Nanobody variants against the C. elegans protein SDZ-33

The starting design was a 119-residue nanobody modelled against the F-box associated domain-containing protein SDZ-33 of Caenorhabditis elegans, where it lay across a strand and a neighbouring helical surface. All structures and statements about binding are predictions from a modelled interface, and none was measured.

Target sequence: MATVPFPILCLPDFVLQKSLKLMGVVEHLCLSILSKNIKQLIATLKGYPKCFSFKFVPFTSLTVVGERFKHFSFRFDIDESSQNANLRSYTDEGTYITLTVPGFTVKHWIEHVAYVLCRNNSIKLVLWEPNIDEVYEIVKDMRTVEVVIVSSEIQSCHLLKLFPSLRYLGVYKAPISAQILTYNLLHLEVKTKVTLNDILISNCSNFSISGNDVSDKELNFFMRSWIKGSNPRLTKFYIRNSLRVRDPYLETVLFQNIDYIETHKKIYWRTFEISRPDGTKADVMWDPLYNSYFNMTVQH

Starting nanobody sequence: QVQLVESGGGLVQPGGSLRLSCAASGFTFSSGNMTWVRQAPGKGPEWIAVISSGLTMMKVDSTKGRFTISRDNAKNTLYLQMTSLKPEDTALYYCAKGIPAFQHLMDYRGPGTQVTVSS

The predicted pose of the binder on its target:
């Protein structure tokens, strides 16, 4: 009885792999729908786009973000009679190509793109004015790690029920609810109006705020509350202020009734340390010239 | 031996229609990706449309939906239906086995058929 080993022809696949590594996202997507062998080969490539976003309204679209923040946008052309969807490449330079796969709906395209281009079958959702139940049906079998709400009123309870493993949430132009603020997110990014009370009740680990003007008196109150045990999950708190709004924060106001130590002093930045009674410490720094940012990072 | 032979070109007035054919032999046509490419005078080659064995299609926007690629695997024949033809569509049209514009993936091409759109 004999065993016959077959030679493995590595040369064509090796040459093909090297050629594929020189190609961009659009070429990879195009090739992946034309051959099952090439689809599998592209899916195994390292370093290809790690994130992409899916947008609803005014038209359903898909954006893939590649290395160095290059992005590639695609728009769905949906045949209402069959629900088949063509995918059109869309850039600032206009439409490049149209891709048609028989029987593909929007859901099939999203699953295909995630399989071919994303390592963990994960997506970032950018929701402008969505039918949230329709969005859920498209993405429910995927590993959703990020949601950004833009210009829509979404019932917070419904959103959180549909996405119970949500880790990153951005709220850009829509009102923010107490239910979202108190949810156990890893990261909450807010570009809508928030109050000091909203900050105090937040339960996220990393809280980023833009487009708000938080005064040094308000930050003093926040830090005194943190010293007393508020925001127990917080590890990073970051504010980006408008450069045109106010004078820089005053150290004497920021640290009023707070014991602190200056831990680092350089020409362009200074770092201060505050402590809770249990010994937990946080580093504090801000823009000394223009009040463009404030940062507090909890040491663990 | 792979052979691809195009036909159906000719002189046509603007707004007219033509159907190009590509007869294929020497390989398993039904399993291959097939491509239409055109080359206008003084210009580089421009791929127009690709059709896979599963009827997956890619089309460039430059044709504005006026061209339709199709295949008949029983006859080993690739087709390009062209409508609303314009003078800028004047070119040598040829079929190719493989996937276009990706230097290492297009194996063979035919000699082409001339399409001339002129009033």

Numbering is sequential along each chain and follows no antibody scheme. CDR2 and the adjoining framework ran beside the target strand, with binder Met57, Lys59 and Asp61 forming backbone hydrogen bonds to target Thr100, Thr98 and Tyr96, respectively. Binder Asp61 also formed a salt bridge with target Arg88, and binder Trp47 rested on target Ile97. On the helical surface, binder Val50, Met58 and Ile99 gathered around target Leu34, while CDR3 covered target Met23, Glu27 and Leu31.

The first variant, N33M+K59T, was less likely to bind than the start, by the model. Binder Asn33 in CDR1 had hydrogen-bonded to the backbone of target Leu34, and Lys59 had paired with the target strand. The variant could not be placed reliably, so its contacts offered no explanation, and the start remained the running best.

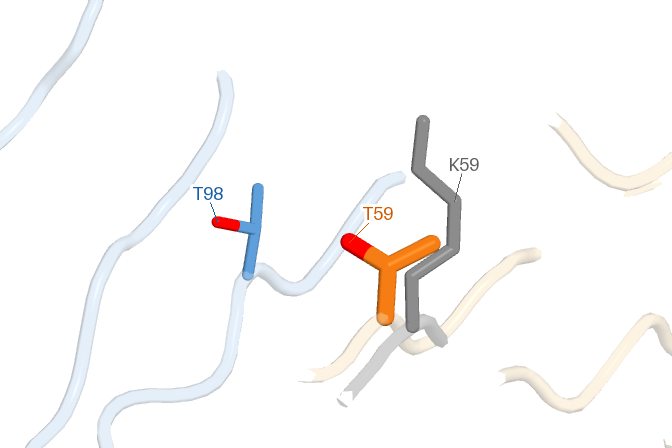
K59T near target Thr98, with the old side chain gray, the new one orange and the target blue. Dashes in these pictures mark polar contacts in a single prediction; the text counts only contacts that most of the models share.

G32S+N33I made binding more likely in the model and became the running best. Binder position 32 had no consistent target contact as either glycine or serine. Binder Ile33 exchanged the asparagine's hydrogen bond for packing against target Leu34, while binder Thr56 lost contact with target Val101. A branched hydrocarbon plausibly suited the leucine better than an amide did, although the two mutations were not tested separately.

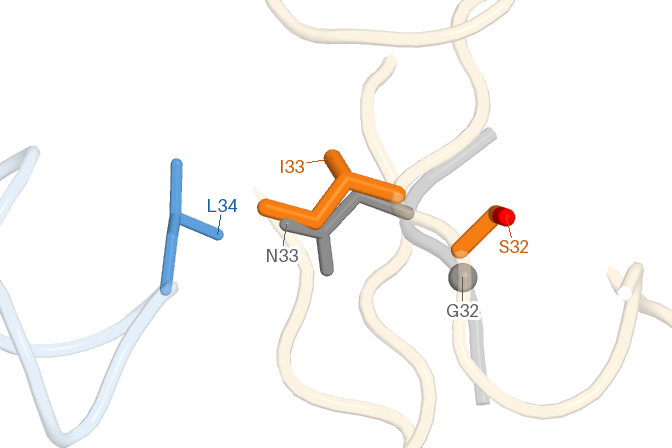
N33I and G32S, shown with target Leu34.

H104G left the predicted likelihood of binding about the same and was not kept. In the running best, CDR3 His104 lay against target Phe6, whereas glycine only grazed target Pro5 and Phe6. Binder Leu105 picked up contact with Phe6, which may have offset the missing ring.

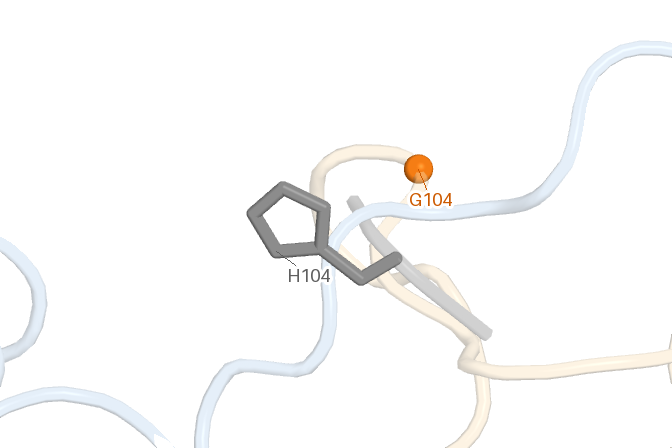
H104G, with the old binder laid onto the new pose and no target residue near enough to draw.

With I33V+A101D, the model judged binding less likely. Binder Val33, a carbon shorter than isoleucine, scarcely reached target Leu34. In CDR3, Ala101 had made no lasting contact, and aspartate only brushed target Asn37. The nanobody shifted, bringing its Trp47 onto target Thr3 and Val4 as its Val50 and Met58 left target Leu34. Poorer coverage of that leucine was a plausible cause, though the added charge may also have mattered.

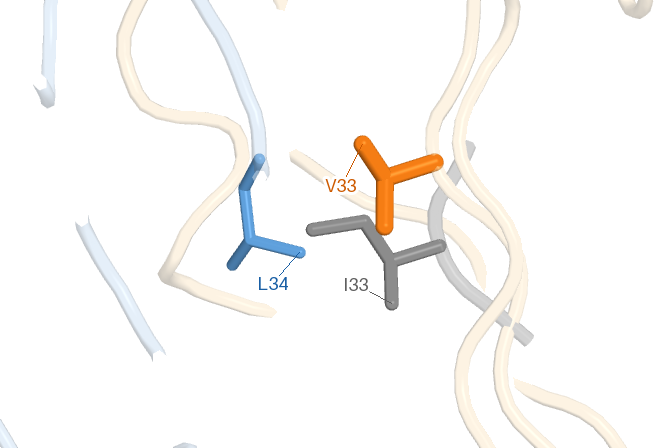
I33V beside target Leu34.

S32G+I33G was far less likely to bind than the running best, by the model, and yielded no dependable placement. Binder Ser32 had held no steady contact, and glycine had occupied that position in the start. Suspicion therefore fell mainly on binder position 33, where glycine removed the side chain that met target Leu34 and may have loosened CDR1.

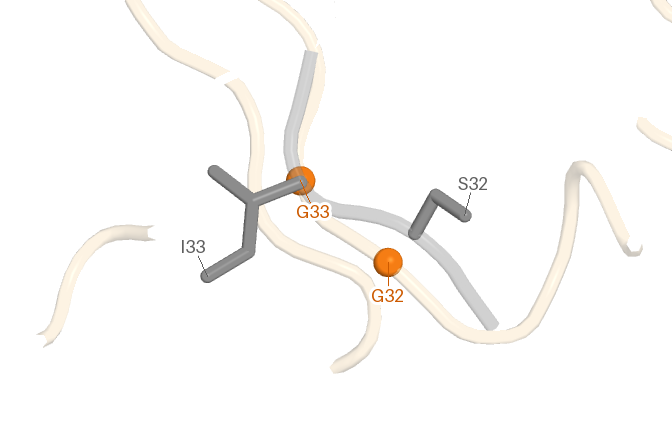
I33G and S32G, with the old binder overlaid on the new pose and no target residue within drawing range.

K59L+A101M made little difference to the modelled chance of binding and was set aside. Binder Leu59 retained lysine's hydrogen bond to target Thr98, as expected of a bond between backbones. Binder Met101 reached target Glu27, Cys30 and Leu31, which alanine had not, while binder Ile99 lost target Leu34. The added packing brought no net benefit.

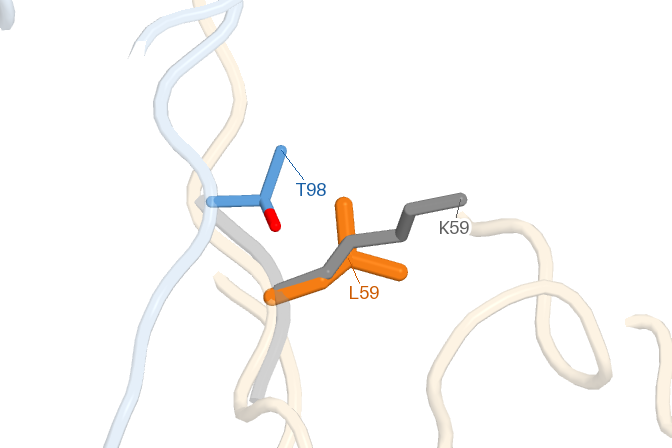
K59L alongside target Thr98.

The model rated T56A+A101W more likely to bind, and both mutations joined G32S+N33I in the running best. Binder Thr56 had touched target Ile33 and hydrogen-bonded to its backbone; alanine gave up the bond but fitted against both target Ile33 and Val101. Binder Trp101 laid its broad ring on target Glu27 and Cys30, beyond alanine's reach. The pose shifted, with binder Phe102 meeting target Met23, binder Tyr108 meeting target Pro7, and the Asp61 salt bridge opening. Fuller coverage of the helical surface may explain the gain, but neither mutation could be credited alone.

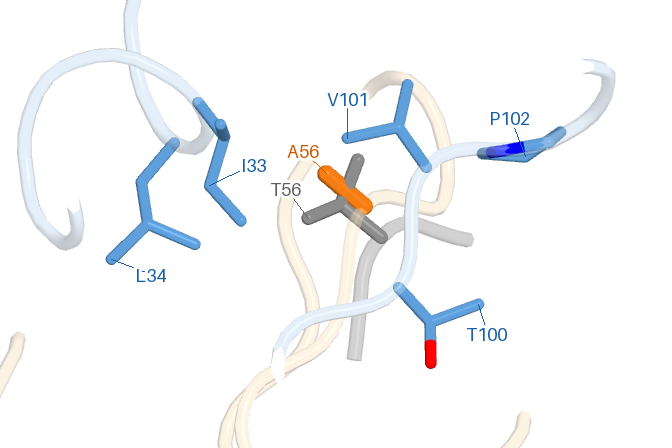
T56A among target Ile33, Leu34, Thr100, Val101 and Pro102.

G54Y+Y108M was about as likely to bind as the new running best, by the model, and was not retained. Binder Gly54 had skimmed target Pro102, whereas tyrosine packed against target Ile33 and Leu34 and hydrogen-bonded to the backbones of target Ile33 and Ser35. Binder Met108 lost the tyrosine's contact with target Pro7, and in the shifted pose binder Trp47 left target Ile97. Gains and losses apparently balanced.

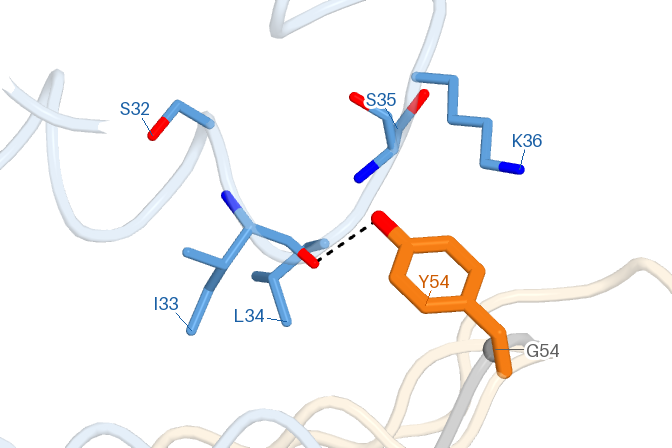
G54Y with target residues Ser32 through Lys36.

For M57V+Q103F, predicted binding was essentially unchanged, and the running best stood. Binder Val57 kept the backbone bond to target Thr100 without methionine's side-chain packing. Binder Gln103 had hydrogen-bonded to the backbone of target Phe6 and touched Phe6 and Pro7, while phenylalanine found no steady partner. Those contacts seemed dispensable.

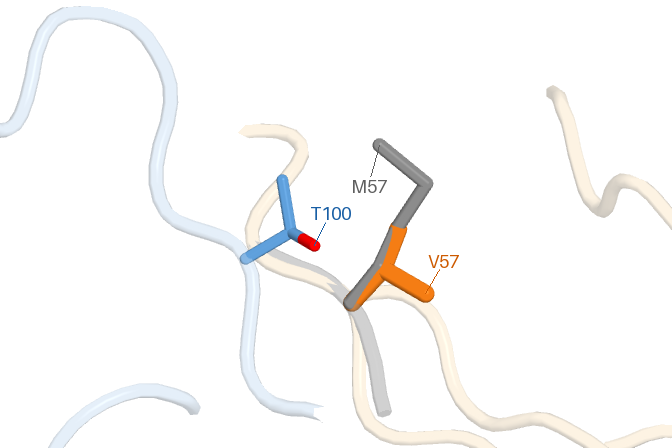
M57V next to target Thr100.

M57F+Y108I was neither more nor less likely to bind in the model and was not carried forward. Binder Phe57 preserved both the backbone bond and the packing at target Thr100. Binder Ile108 lost the contact with target Pro7, while the Asp61 salt bridge returned. Position 57 appeared to accept quite different side chains with the strand pairing intact.

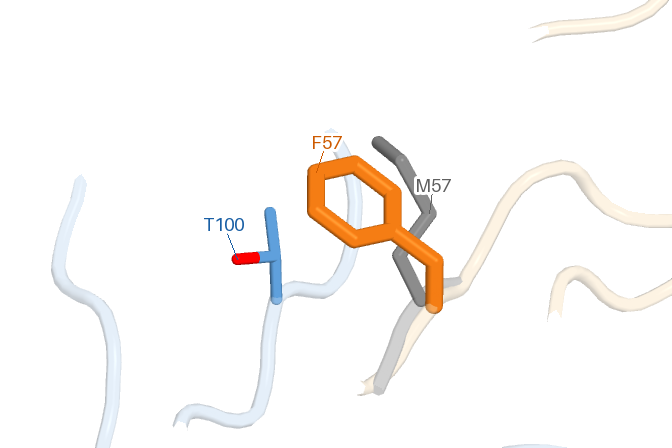
M57F next to target Thr100.

M57T+K59R was slightly more likely to bind, by the model, and was added to the running best. Both binder positions kept their backbone bonds. Threonine gave up methionine's packing on target Thr100, whereas arginine added packing on target Thr98 that lysine had lacked. The salt bridge to target Arg88 re-formed and binder Phe102 reached target Leu16, although binder Tyr108 left target Pro7. A closer fit along the strand may account for the small gain.

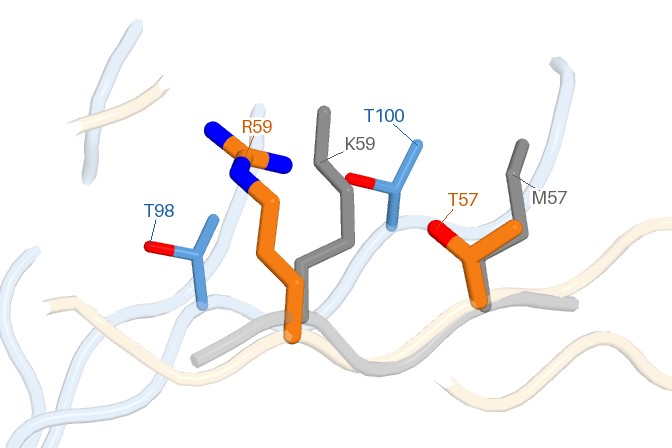
M57T and K59R opposite target Thr98 and Thr100.

L55F+G98L made binding far less likely in the model. Binder Leu55 had lightly touched target Thr100 and Pro102, and phenylalanine settled on Pro102. Binder Leu98 reached target Leu9, where glycine had made no consistent contact. However, the nanobody moved: its Ile33 left target Leu34, its Trp47 left target Ile97, and the salt bridge broke. The extra bulk probably displaced more useful contacts than it supplied.

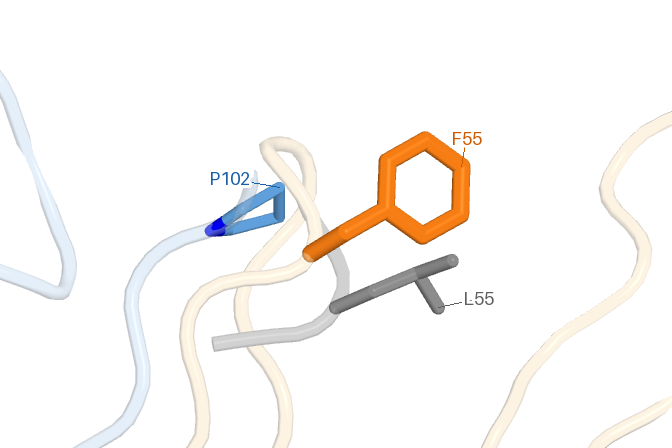
L55F near target Pro102.

M58S+K97L came out level with the running best in predicted likelihood of binding and was not adopted. Binder Met58 had spanned target Cys30, Leu34 and Leu99, but serine retained only Cys30. Binder Leu97 rested on target Pro5, replacing lysine's glancing contact with target Pro7. The contacts did not explain why losing so much central packing was tolerated.

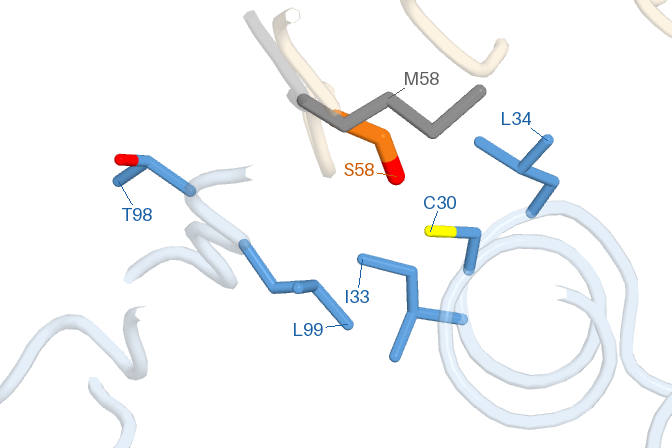
M58S among target Cys30, Ile33, Leu34, Thr98 and Leu99.

By the model, S52V+L55F was far less likely to bind. Binder Val52 contacted target Leu34 as serine had, and binder Phe55, like leucine, only grazed target Pro102. Nearby, binder Val50, Ala56 and Val60 lost target Leu34, Ile33 and Thr95, respectively, suggesting that CDR2 sat less well. Both variants containing L55F fared much worse, but neither isolated it.

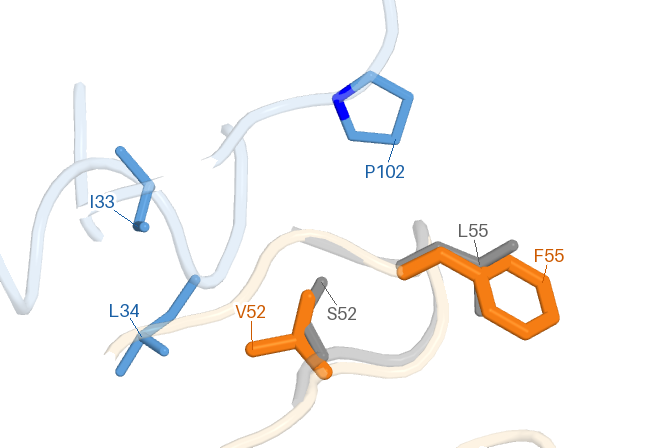
S52V and L55F with target Ile33, Leu34 and Pro102.

The overall best design carried G32S+N33I+T56A+M57T+K59R+A101W. The model rated it far more likely to bind than the start, with moderate confidence in its interface.

Final nanobody sequence: QVQLVESGGGLVQPGGSLRLSCAASGFTFSSSIMTWVRQAPGKGPEWIAVISSGLATMRVDSTKGRFTISRDNAKNTLYLQMTSLKPEDTALYYCAKGIPWFQHLMDYRGPGTQVTVSS

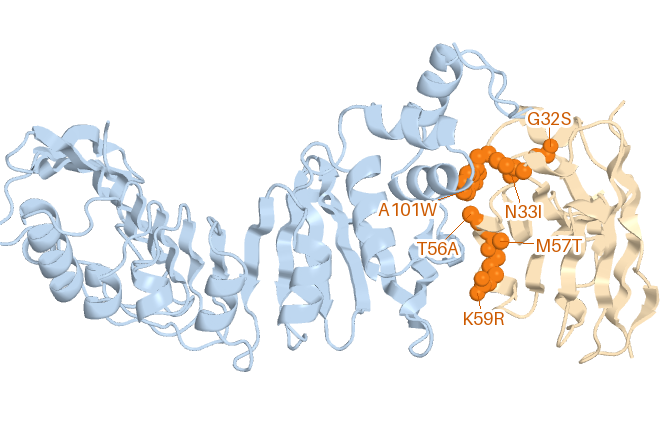
The final complex, with the target pale blue, the binder pale orange and side chains that differ from the start as orange spheres.

Overall, the predictions favored a binder that covered the hydrophobic surface around target Leu31 and Leu34 while pairing with the strand from target Tyr96 to Thr100. On the helical side, the preferred binder had isoleucine at 33, supported by nonpolar Val50, Ile99 and Phe102, and combined a small alanine at 56 with a large tryptophan at 101. Along the strand, binder positions 57, 59 and 61 supplied backbone bonds, with Trp47 and the Asp61 salt bridge alongside. Side chains at 57 and 59 could vary, with a slight preference for threonine and arginine together, and contacts from binder positions 103, 104 and 108 appeared to matter little. The predictions argued against shrinking binder position 33 or adding bulk at 52, 55 and 98, although each warning rested on paired mutations.